# Reading a minibinder's interface, swap by swap

A helical tyrosine, with an arginine as its neighbor, stands out on this target, an Activator of Hsp90 ATPase homologue 1/2-like C-terminal domain-containing protein from Microbacteriaceae. The site also offers an acidic helical stretch, aromatic rings on strands, and loops rich in glycine and proline.

Target sequence: MSDHARIKGHTVTRTVHIEGSRAHVWRALTDPEVMVKWFGDGVEFAALEPGATGSIHWDDYGSFPIEITEVVPDGSFGFRWSGIPAEQLDEYSTHVRFTLADAGSGTDVTVIESGFDTLPGGTRYRRERLEQNREGWDVELDELALLFEGVTG

Starting minibinder, 82 residues: NKAENEKQDRKDNRDDIMLRQFINHYETELEMYIEKRDNGDKDIDPEVIISMIKLHRIIIKYLKILLKINRIMVRRRRARRQ

Predicted complex (target, then binder):
Amino acid sequence: MSDHARIKGHTVTRTVHIEGSRAHVWRALTDPEVMVKWFGDGVEFAALEPGATGSIHWDDYGSFPIEITEVVPDGSFGFRWSGIPAEQLDEYSTHVRFTLADAGSGTDVTVIESGFDTLPGGTRYRRERLEQNREGWDVELDELALLFEGVTG
Amino acid sequence: NKAENEKQDRKDNRDDIMLRQFINHYETELEMYIEKRDNGDKDIDPEVIISMIKLHRIIIKYLKILLKINRIMVRRRRARRQ
């Protein structure tokens, strides 16, 4: 049912079907208390609006700063984040955009991560970041999808 | 059970991905510092450049050891599922 993440040029993209309403999926993508069930061990941001800063934290790896770039309620959510733990966004930052679409009784979530062609370090580093983040979205969006399967039944 | 094994496998995959991403980052920075040393960077104290090279080599060595250990532990955990 779910497709795997793909590299398309200088982007990573994936679409997963989630067995939940758009409003419930929207909350899972944007409410820090729900985000920690699939995306990190701690999530904080100042507000749910463009320009707001925050971080996503994994206990074993540290805190990754974010800055929100887009909020269209029930529709799209975008942010920039660093590719390494840091106190603020840096030149290793890329952009993530989620979009939601009704699909039968559930919701299709598409992620696009972009900006890998702007990273320092040359072609080898950029290609490795693309593949690593492609693998990462397979892991994280599988967690998101399973979050909604655990509540159905 | 199968669901718990699959959840652990996703965590194991995340750990492997993150370790490789850190190694990739530090190896790339090491290359940039070596280029600064060899080509004469005017903005950074040469002693700082030498220290950063040494530090990055230590970090990379440590991360590569962690990756090997992690992969051994994952292989052993999966074998015990039999």

Every structure and binding outcome here comes from prediction, not measurement.

The binder starts with its first helix along the site. Its R10 and R14 pair with target E143 and E140, its M18 and F22 rest on target Y61, and its N24 and T28 lie against that helical tyrosine, target Y125. Each trial modifies the best design so far, the incumbent, and is compared with it. All swaps are in the binder.

## Trial 1: N to Q at position 13, D to G at position 15

Q: Rate these swaps as positive, negative, or null for predicted affinity.

A: Positive, most likely, and both carry forward. The longer Q13 rests on target V139, which asparagine only grazed. G15 gives up a hydrogen bond to target Y61 but removes a negative charge near target D60. Better packing or less repulsion could explain the gain.

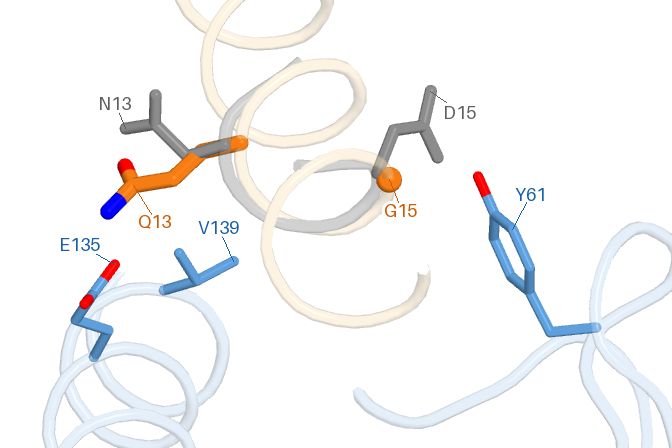
D to G at position 15 and N to Q at position 13, old side chains gray and new orange, with target Y61, E135 and V139 in blue. Throughout, dashed lines are the polar contacts of just the one model drawn; a bond that most other predictions lack is treated as absent in the text.

## Trial 2: Q to K at position 21, T to N at position 28, K to A at position 68

Q: With these swaps, does the modelled binder hold on any differently?

A: Yes, it is predicted to hold on better, and becomes the incumbent. K21 trades a hydrogen bond to the target's G83 backbone for one to N133, despite nearby positive R129. N28 bonds to the target's P120 backbone while staying against Y125, and binder N24 and E27 engage target R124. These polar contacts plausibly help; position 68 lies away from the interface.

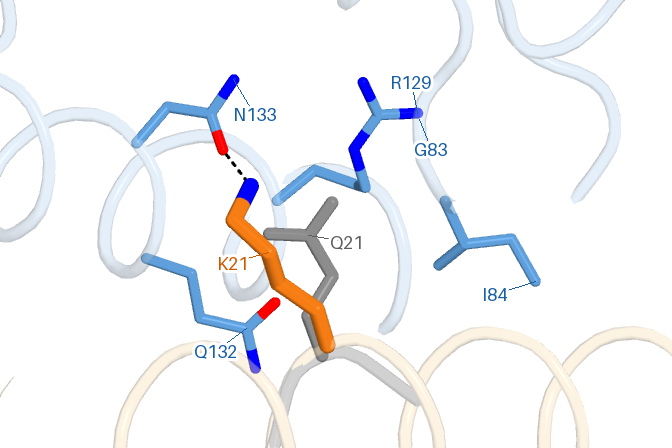
Q to K at position 21, with target G83, R129, Q132 and N133.

## Trial 3: R to L at position 14, F to Y at position 22, E to Q at position 31

Q: Should this variant be considered a downgrade from the incumbent?

A: No, it is predicted to be a lateral move, and is not kept. L14 and Q31 lose salt bridges to target E140 and R124, while Y22's hydroxyl finds the target's Y61 backbone. Either the changes offset each other or those bridges matter little.

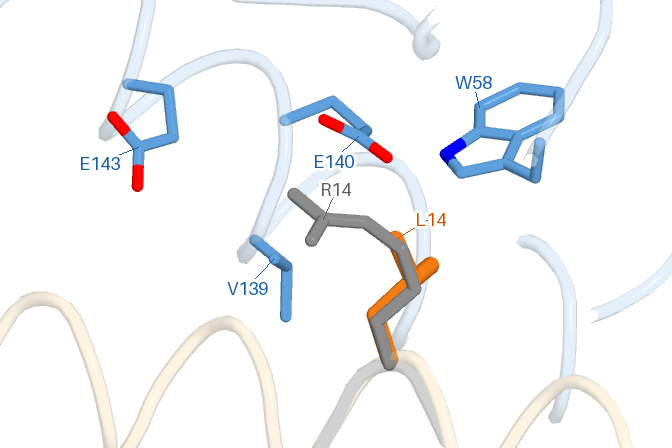
R to L at position 14, with target W58 and E140.

## Trial 4: K to Y at position 21, N to Y at position 24

Q: Do these swaps weaken predicted binding?

A: Yes, greatly, so the incumbent stays. Y21 hydrogen-bonds to target G83 and R129 instead of N133. Y24 still lies on target Y125 but loses asparagine's bonds to that residue's backbone and to target R124. Bulky rings may suit this polar stretch poorly.

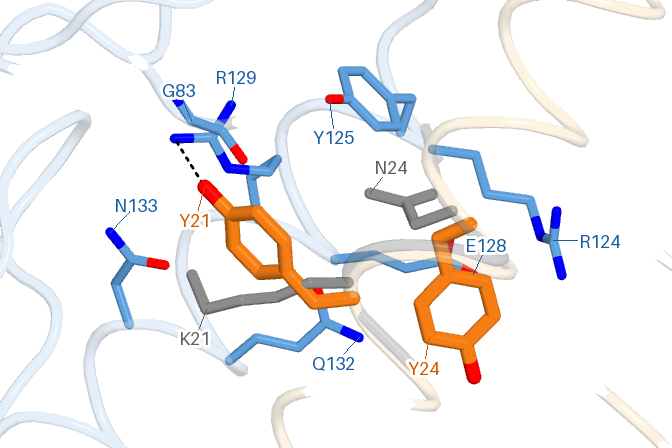
K to Y at position 21 and N to Y at position 24, with target G83, Y125 and R129.

## Trial 5: R to Y at position 14, N to Q at position 28

Q: Is this pair positive, negative, or null for predicted affinity?

A: Negative, most likely, and it is dropped. Y14 replaces the salt bridge to target E140 with a hydrogen bond. Q28 reaches target Y92 but loses the bond to target P120, perhaps because its amide sits one carbon farther out.

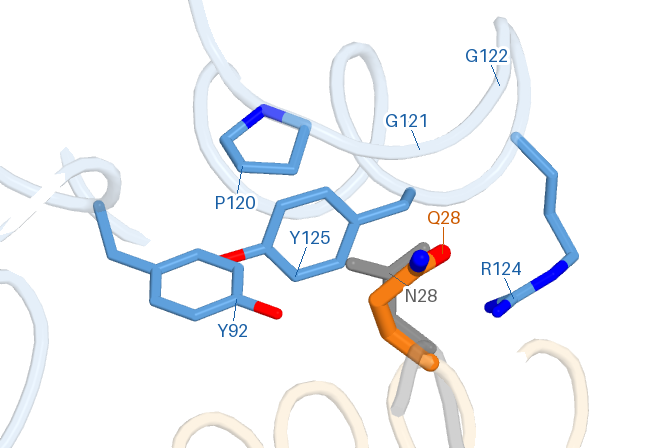
N to Q at position 28, with target Y92, P120 and Y125.

## Trial 6: R to Q at position 10, Q to A at position 13, N to D at position 28

Q: If we swap these in, does the binder's modelled grip change?

A: Yes, it is predicted to loosen sharply; the incumbent remains. Q10 loses the salt bridge to target E143, and A13 scarcely reaches target V139. D28 bonds to the target backbone at G122 instead of P120, consistent with charged aspartate having no hydrogen to donate. Any of these could contribute.

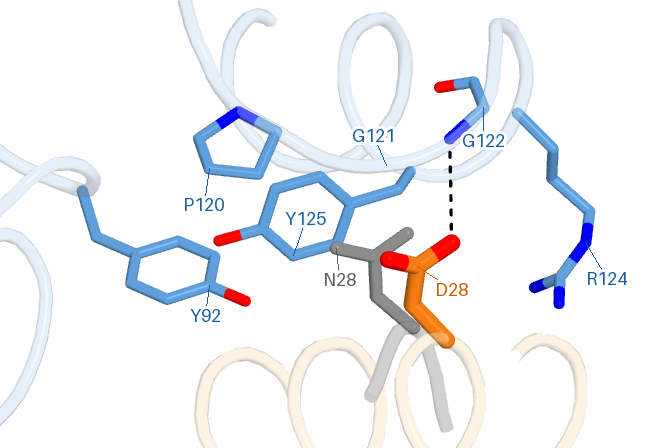
N to D at position 28, with target P120, G122 and Y125.

## Trial 7: K to R at position 21, N to M at position 24

Q: Does this variant count as a downgrade?

A: Yes, a predicted downgrade, and it is set aside. R21 keeps the hydrogen bond to target N133 and adds others to target G83 and Q132. M24 loses asparagine's hydrogen bonds and its seat on target Y125, making it the likelier cause, though neither swap is tested alone.

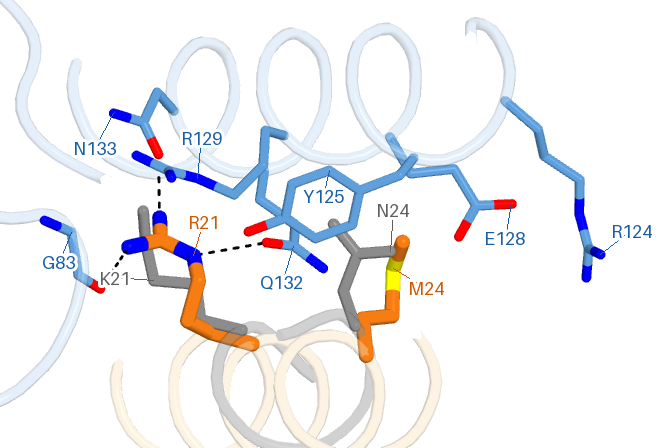
K to R at position 21 and N to M at position 24, with target Y125, E128 and N133.

## Trial 8: Y to F at position 26, E to D at position 27

Q: Does this pair weaken predicted binding?

A: No, it looks unaffected, and the incumbent stands. Binder Y26 only brushed target I84, so F26 has little to lose. The shorter D27 gives up the salt bridge to target R124, suggesting that bridge is dispensable.

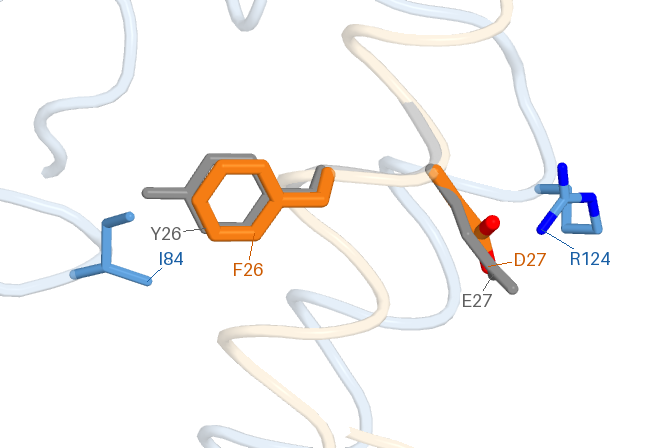
E to D at position 27 and Y to F at position 26, with target I84 and R124.

## Trial 9: M to R at position 18, K to H at position 21, E to F at position 27

Q: Rate this set as positive, negative, or null for predicted affinity.

A: Negative, most likely; nothing carries forward. R18 keeps target Y61 but loses target F64, and its charge may sit badly among aromatic rings. H21 bonds to the target's G83 backbone instead of N133, while F27 leans on target R124 without a salt bridge.

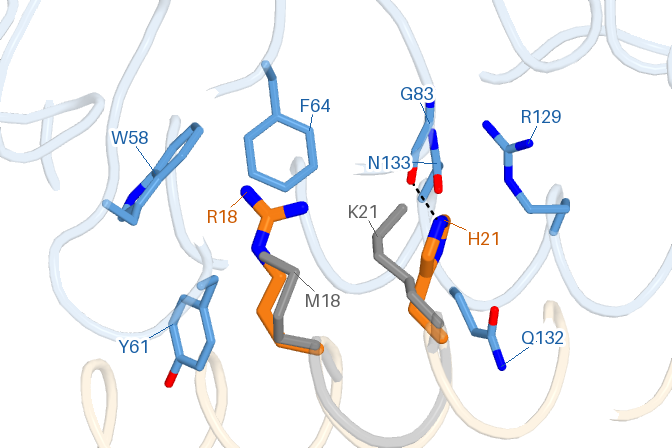
K to H at position 21 and M to R at position 18, with target Y61, F64, G83 and N133.

## Trial 10: R to Y at position 10, R to F at position 14, R to H at position 20

Q: Does this modelled variant hold the target any differently?

A: Yes, its predicted hold weakens, so it is discarded. Salt bridges to target E143, E140 and E135 all disappear. Y10 and F14 spread over more target residues, but that packing apparently cannot replace charge pairing along an acidic helix.

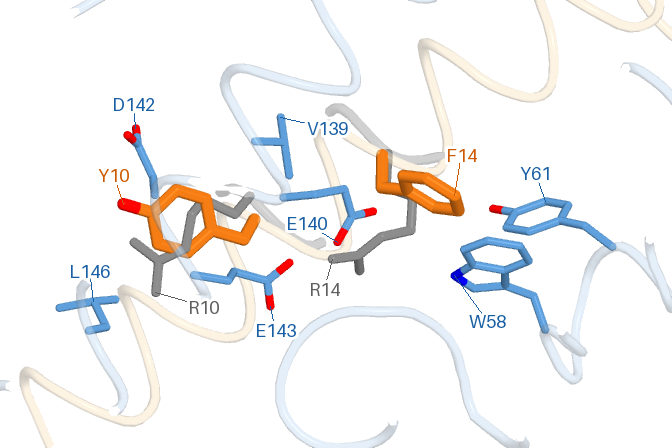
R to F at position 14 and R to Y at position 10, with target W58, E140 and E143.

## Trial 11: R to Q at position 10, E to D at position 29, E to W at position 31

Q: Should we consider this a downgrade?

A: Yes, a large predicted downgrade, leaving the incumbent in place. The variant cannot be placed reliably on the target, so its contacts offer no explanation. Chemically, it removes the charges that paired binder R10 with target E143 and binder E31 with target R124.

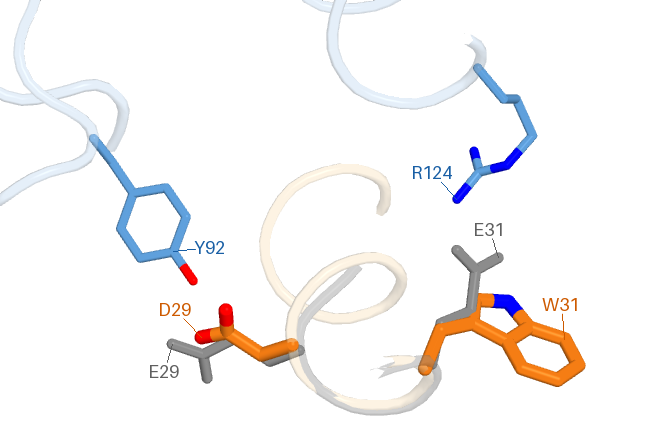
E to W at position 31 and E to D at position 29, overlaid on the incumbent's pose, with target Y92 and R124.

## Trial 12: E to I at position 29, M to I at position 32

Q: Do these isoleucines weaken predicted binding?

A: No, it looks unchanged, and neither is adopted. Both old and new side chains merely skim target Y92, so their chemistry probably counts for little here.

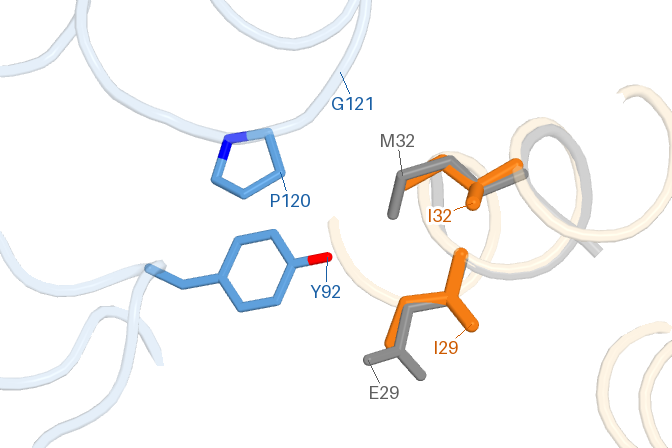
M to I at position 32 and E to I at position 29, with target Y92, P120 and G121.

## Trial 13: K to F at position 21, E to L at position 29

Q: Are these swaps positive, negative, or null for predicted affinity?

A: Negative, most likely, and both are dropped. F21 lies against target G83 and R129 but cannot hydrogen-bond to target N133, and binder R14 leaves target W58. L29 remains marginal, like the tolerated isoleucine, so suspicion falls on position 21.

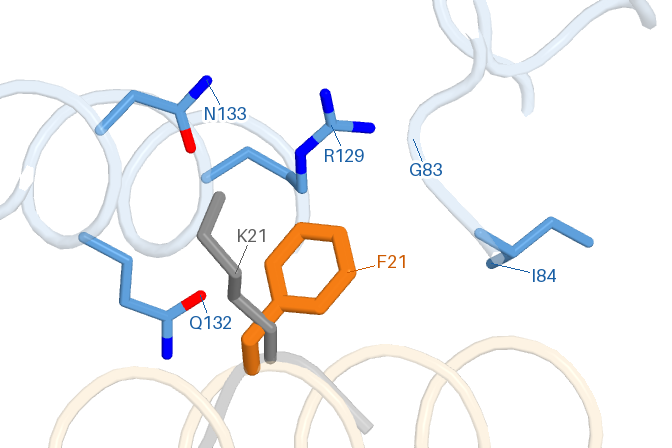
K to F at position 21, with target G83, R129 and N133.

## Trial 14: R to Q at position 10, R to L at position 14, N to E at position 24

Q: If we swap these in, does the modelled hold change?

A: Yes, it is predicted to weaken severely; the incumbent stays. No dependable bound arrangement emerges, so new contacts are unknown. Removing arginines that face acidic residues, while adding glutamate near target E128, plausibly spoils the charge match.

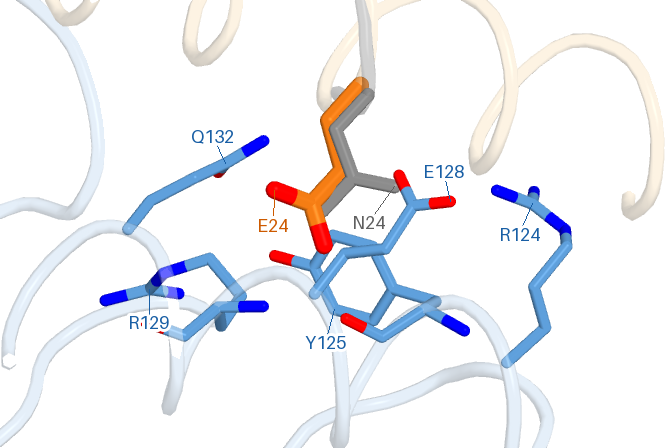
N to E at position 24, overlaid on the incumbent's pose, with target R124, Y125 and E128.

## Trial 15: D to A at position 41, I to R at position 65, A to S at position 68

Q: Is this variant a downgrade from the incumbent?

A: No, essentially a lateral move in the prediction, and it is not retained. These positions sit in the binder's loop and second helix, without lasting target contact before or after. Binder F22 slips off target I84 at no evident cost.

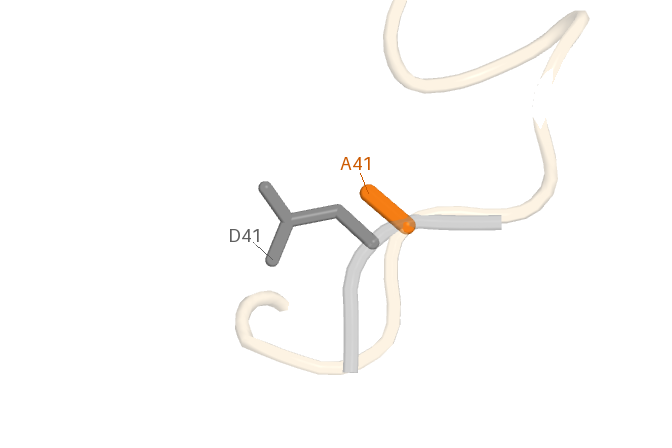
D to A at position 41, with no target residue near enough to draw.

## Trial 16: I to Y at position 17, N to L at position 28, M to F at position 32

Q: Does this set weaken predicted binding?

A: Yes, it does, so the incumbent remains. Y17 leaves target Q132 and hydrogen-bonds to target E140, while F32 finds no lasting partner. L28 touches target P120 but cannot bond to its backbone, a loss that nonpolar contact may not repay.

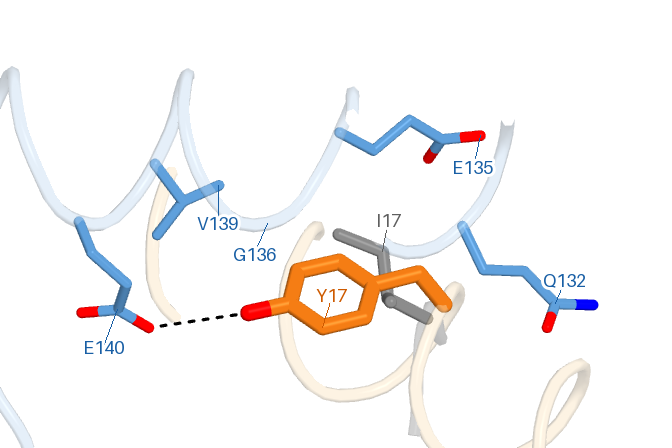
I to Y at position 17, with target Q132, E135 and E140.

## Trial 17: G to D at position 15, E to K at position 35

Q: Rate this pair as positive, negative, or null for predicted affinity.

A: Null, most likely, and neither is kept. D15 restores both the hydrogen bond to target Y61 and the like charge near target D60; K35 stays off the interface. This hints, without proving it, that Q13 mattered more in trial 1.

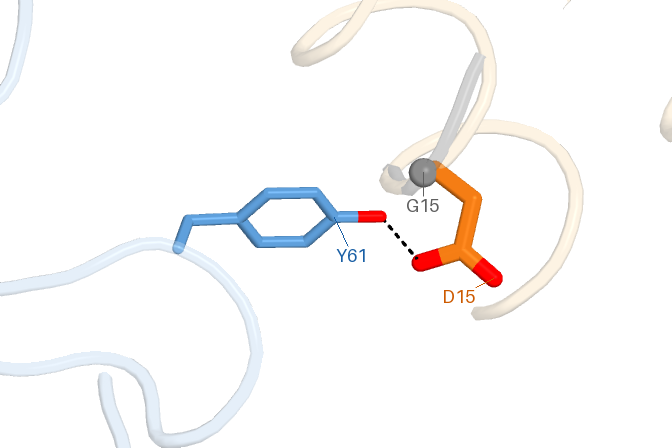
G to D at position 15, with target Y61.

## Trial 18: I to R at position 17, N to V at position 28

Q: With these swaps, does the modelled binder hold on differently?

A: Yes, its predicted hold is far weaker, and the variant is dropped. R17 gains a salt bridge to target E140, but V28 loses the bond to the target's P120 backbone. Binder N24 and R20 also lose their hydrogen bonds, suggesting a disturbance that spreads along the helix.

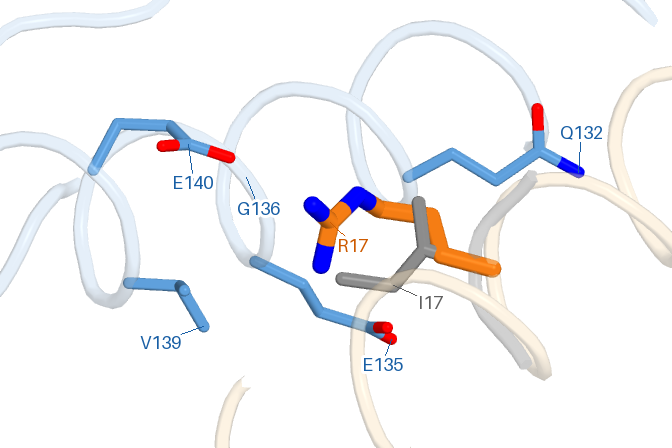
I to R at position 17, with target Q132, E135 and E140.

## The resulting design

The best design overall comes from trial 2. It carries Q13, G15, K21, N28 and A68, and is predicted to bind far better than the start, with a confidently modelled interface.

Final sequence: NKAENEKQDRKDQRGDIMLRKFINHYENELEMYIEKRDNGDKDIDPEVIISMIKLHRIIIKYLKILLAINRIMVRRRRARRQ

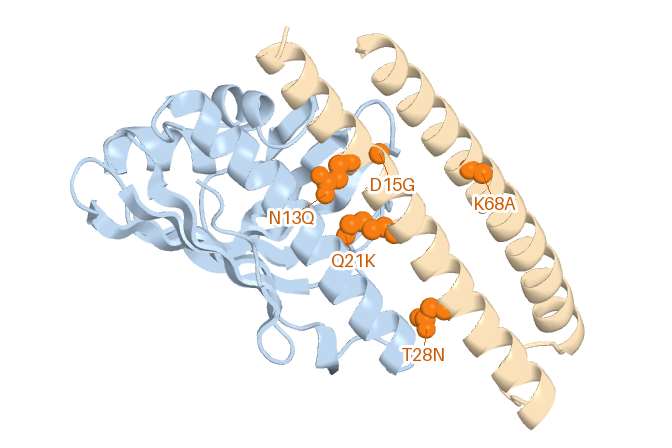
The whole final complex, target pale blue and binder pale orange, with side chains that differ from the start as orange spheres.

## What this target wants

The predictions favor a helix whose chemistry changes along its length, though grouped swaps leave individual contributions uncertain.

Facing the target's acidic E143, E140 and E135, they favor binder R10, R14 and R20. Every variant lacking R10 fares worse, whereas losing R14 is tolerated once. Nearby, binder Q13 covers target V139, and compact I17 fits against target Q132 and E135. In the middle, nonpolar binder M18 and F22 meet target Y61, F64, I84 and P85. Binder H25, never varied, touches target I84 and Y92.

Farther along, the predictions favor well-placed hydrogen bonds: binder K21 to target N133, and binder N24 and N28 to the target backbone at Y125 and P120. Every variant replacing one of these fares worse.

They argue against rings at binder position 21, larger side chains at 17 or 24, arginine at 18, longer, acidic or nonpolar residues at 28, and removing several arginines together. The binder's fringe and the distant positions tested appear more forgiving, but show no predicted gain of their own.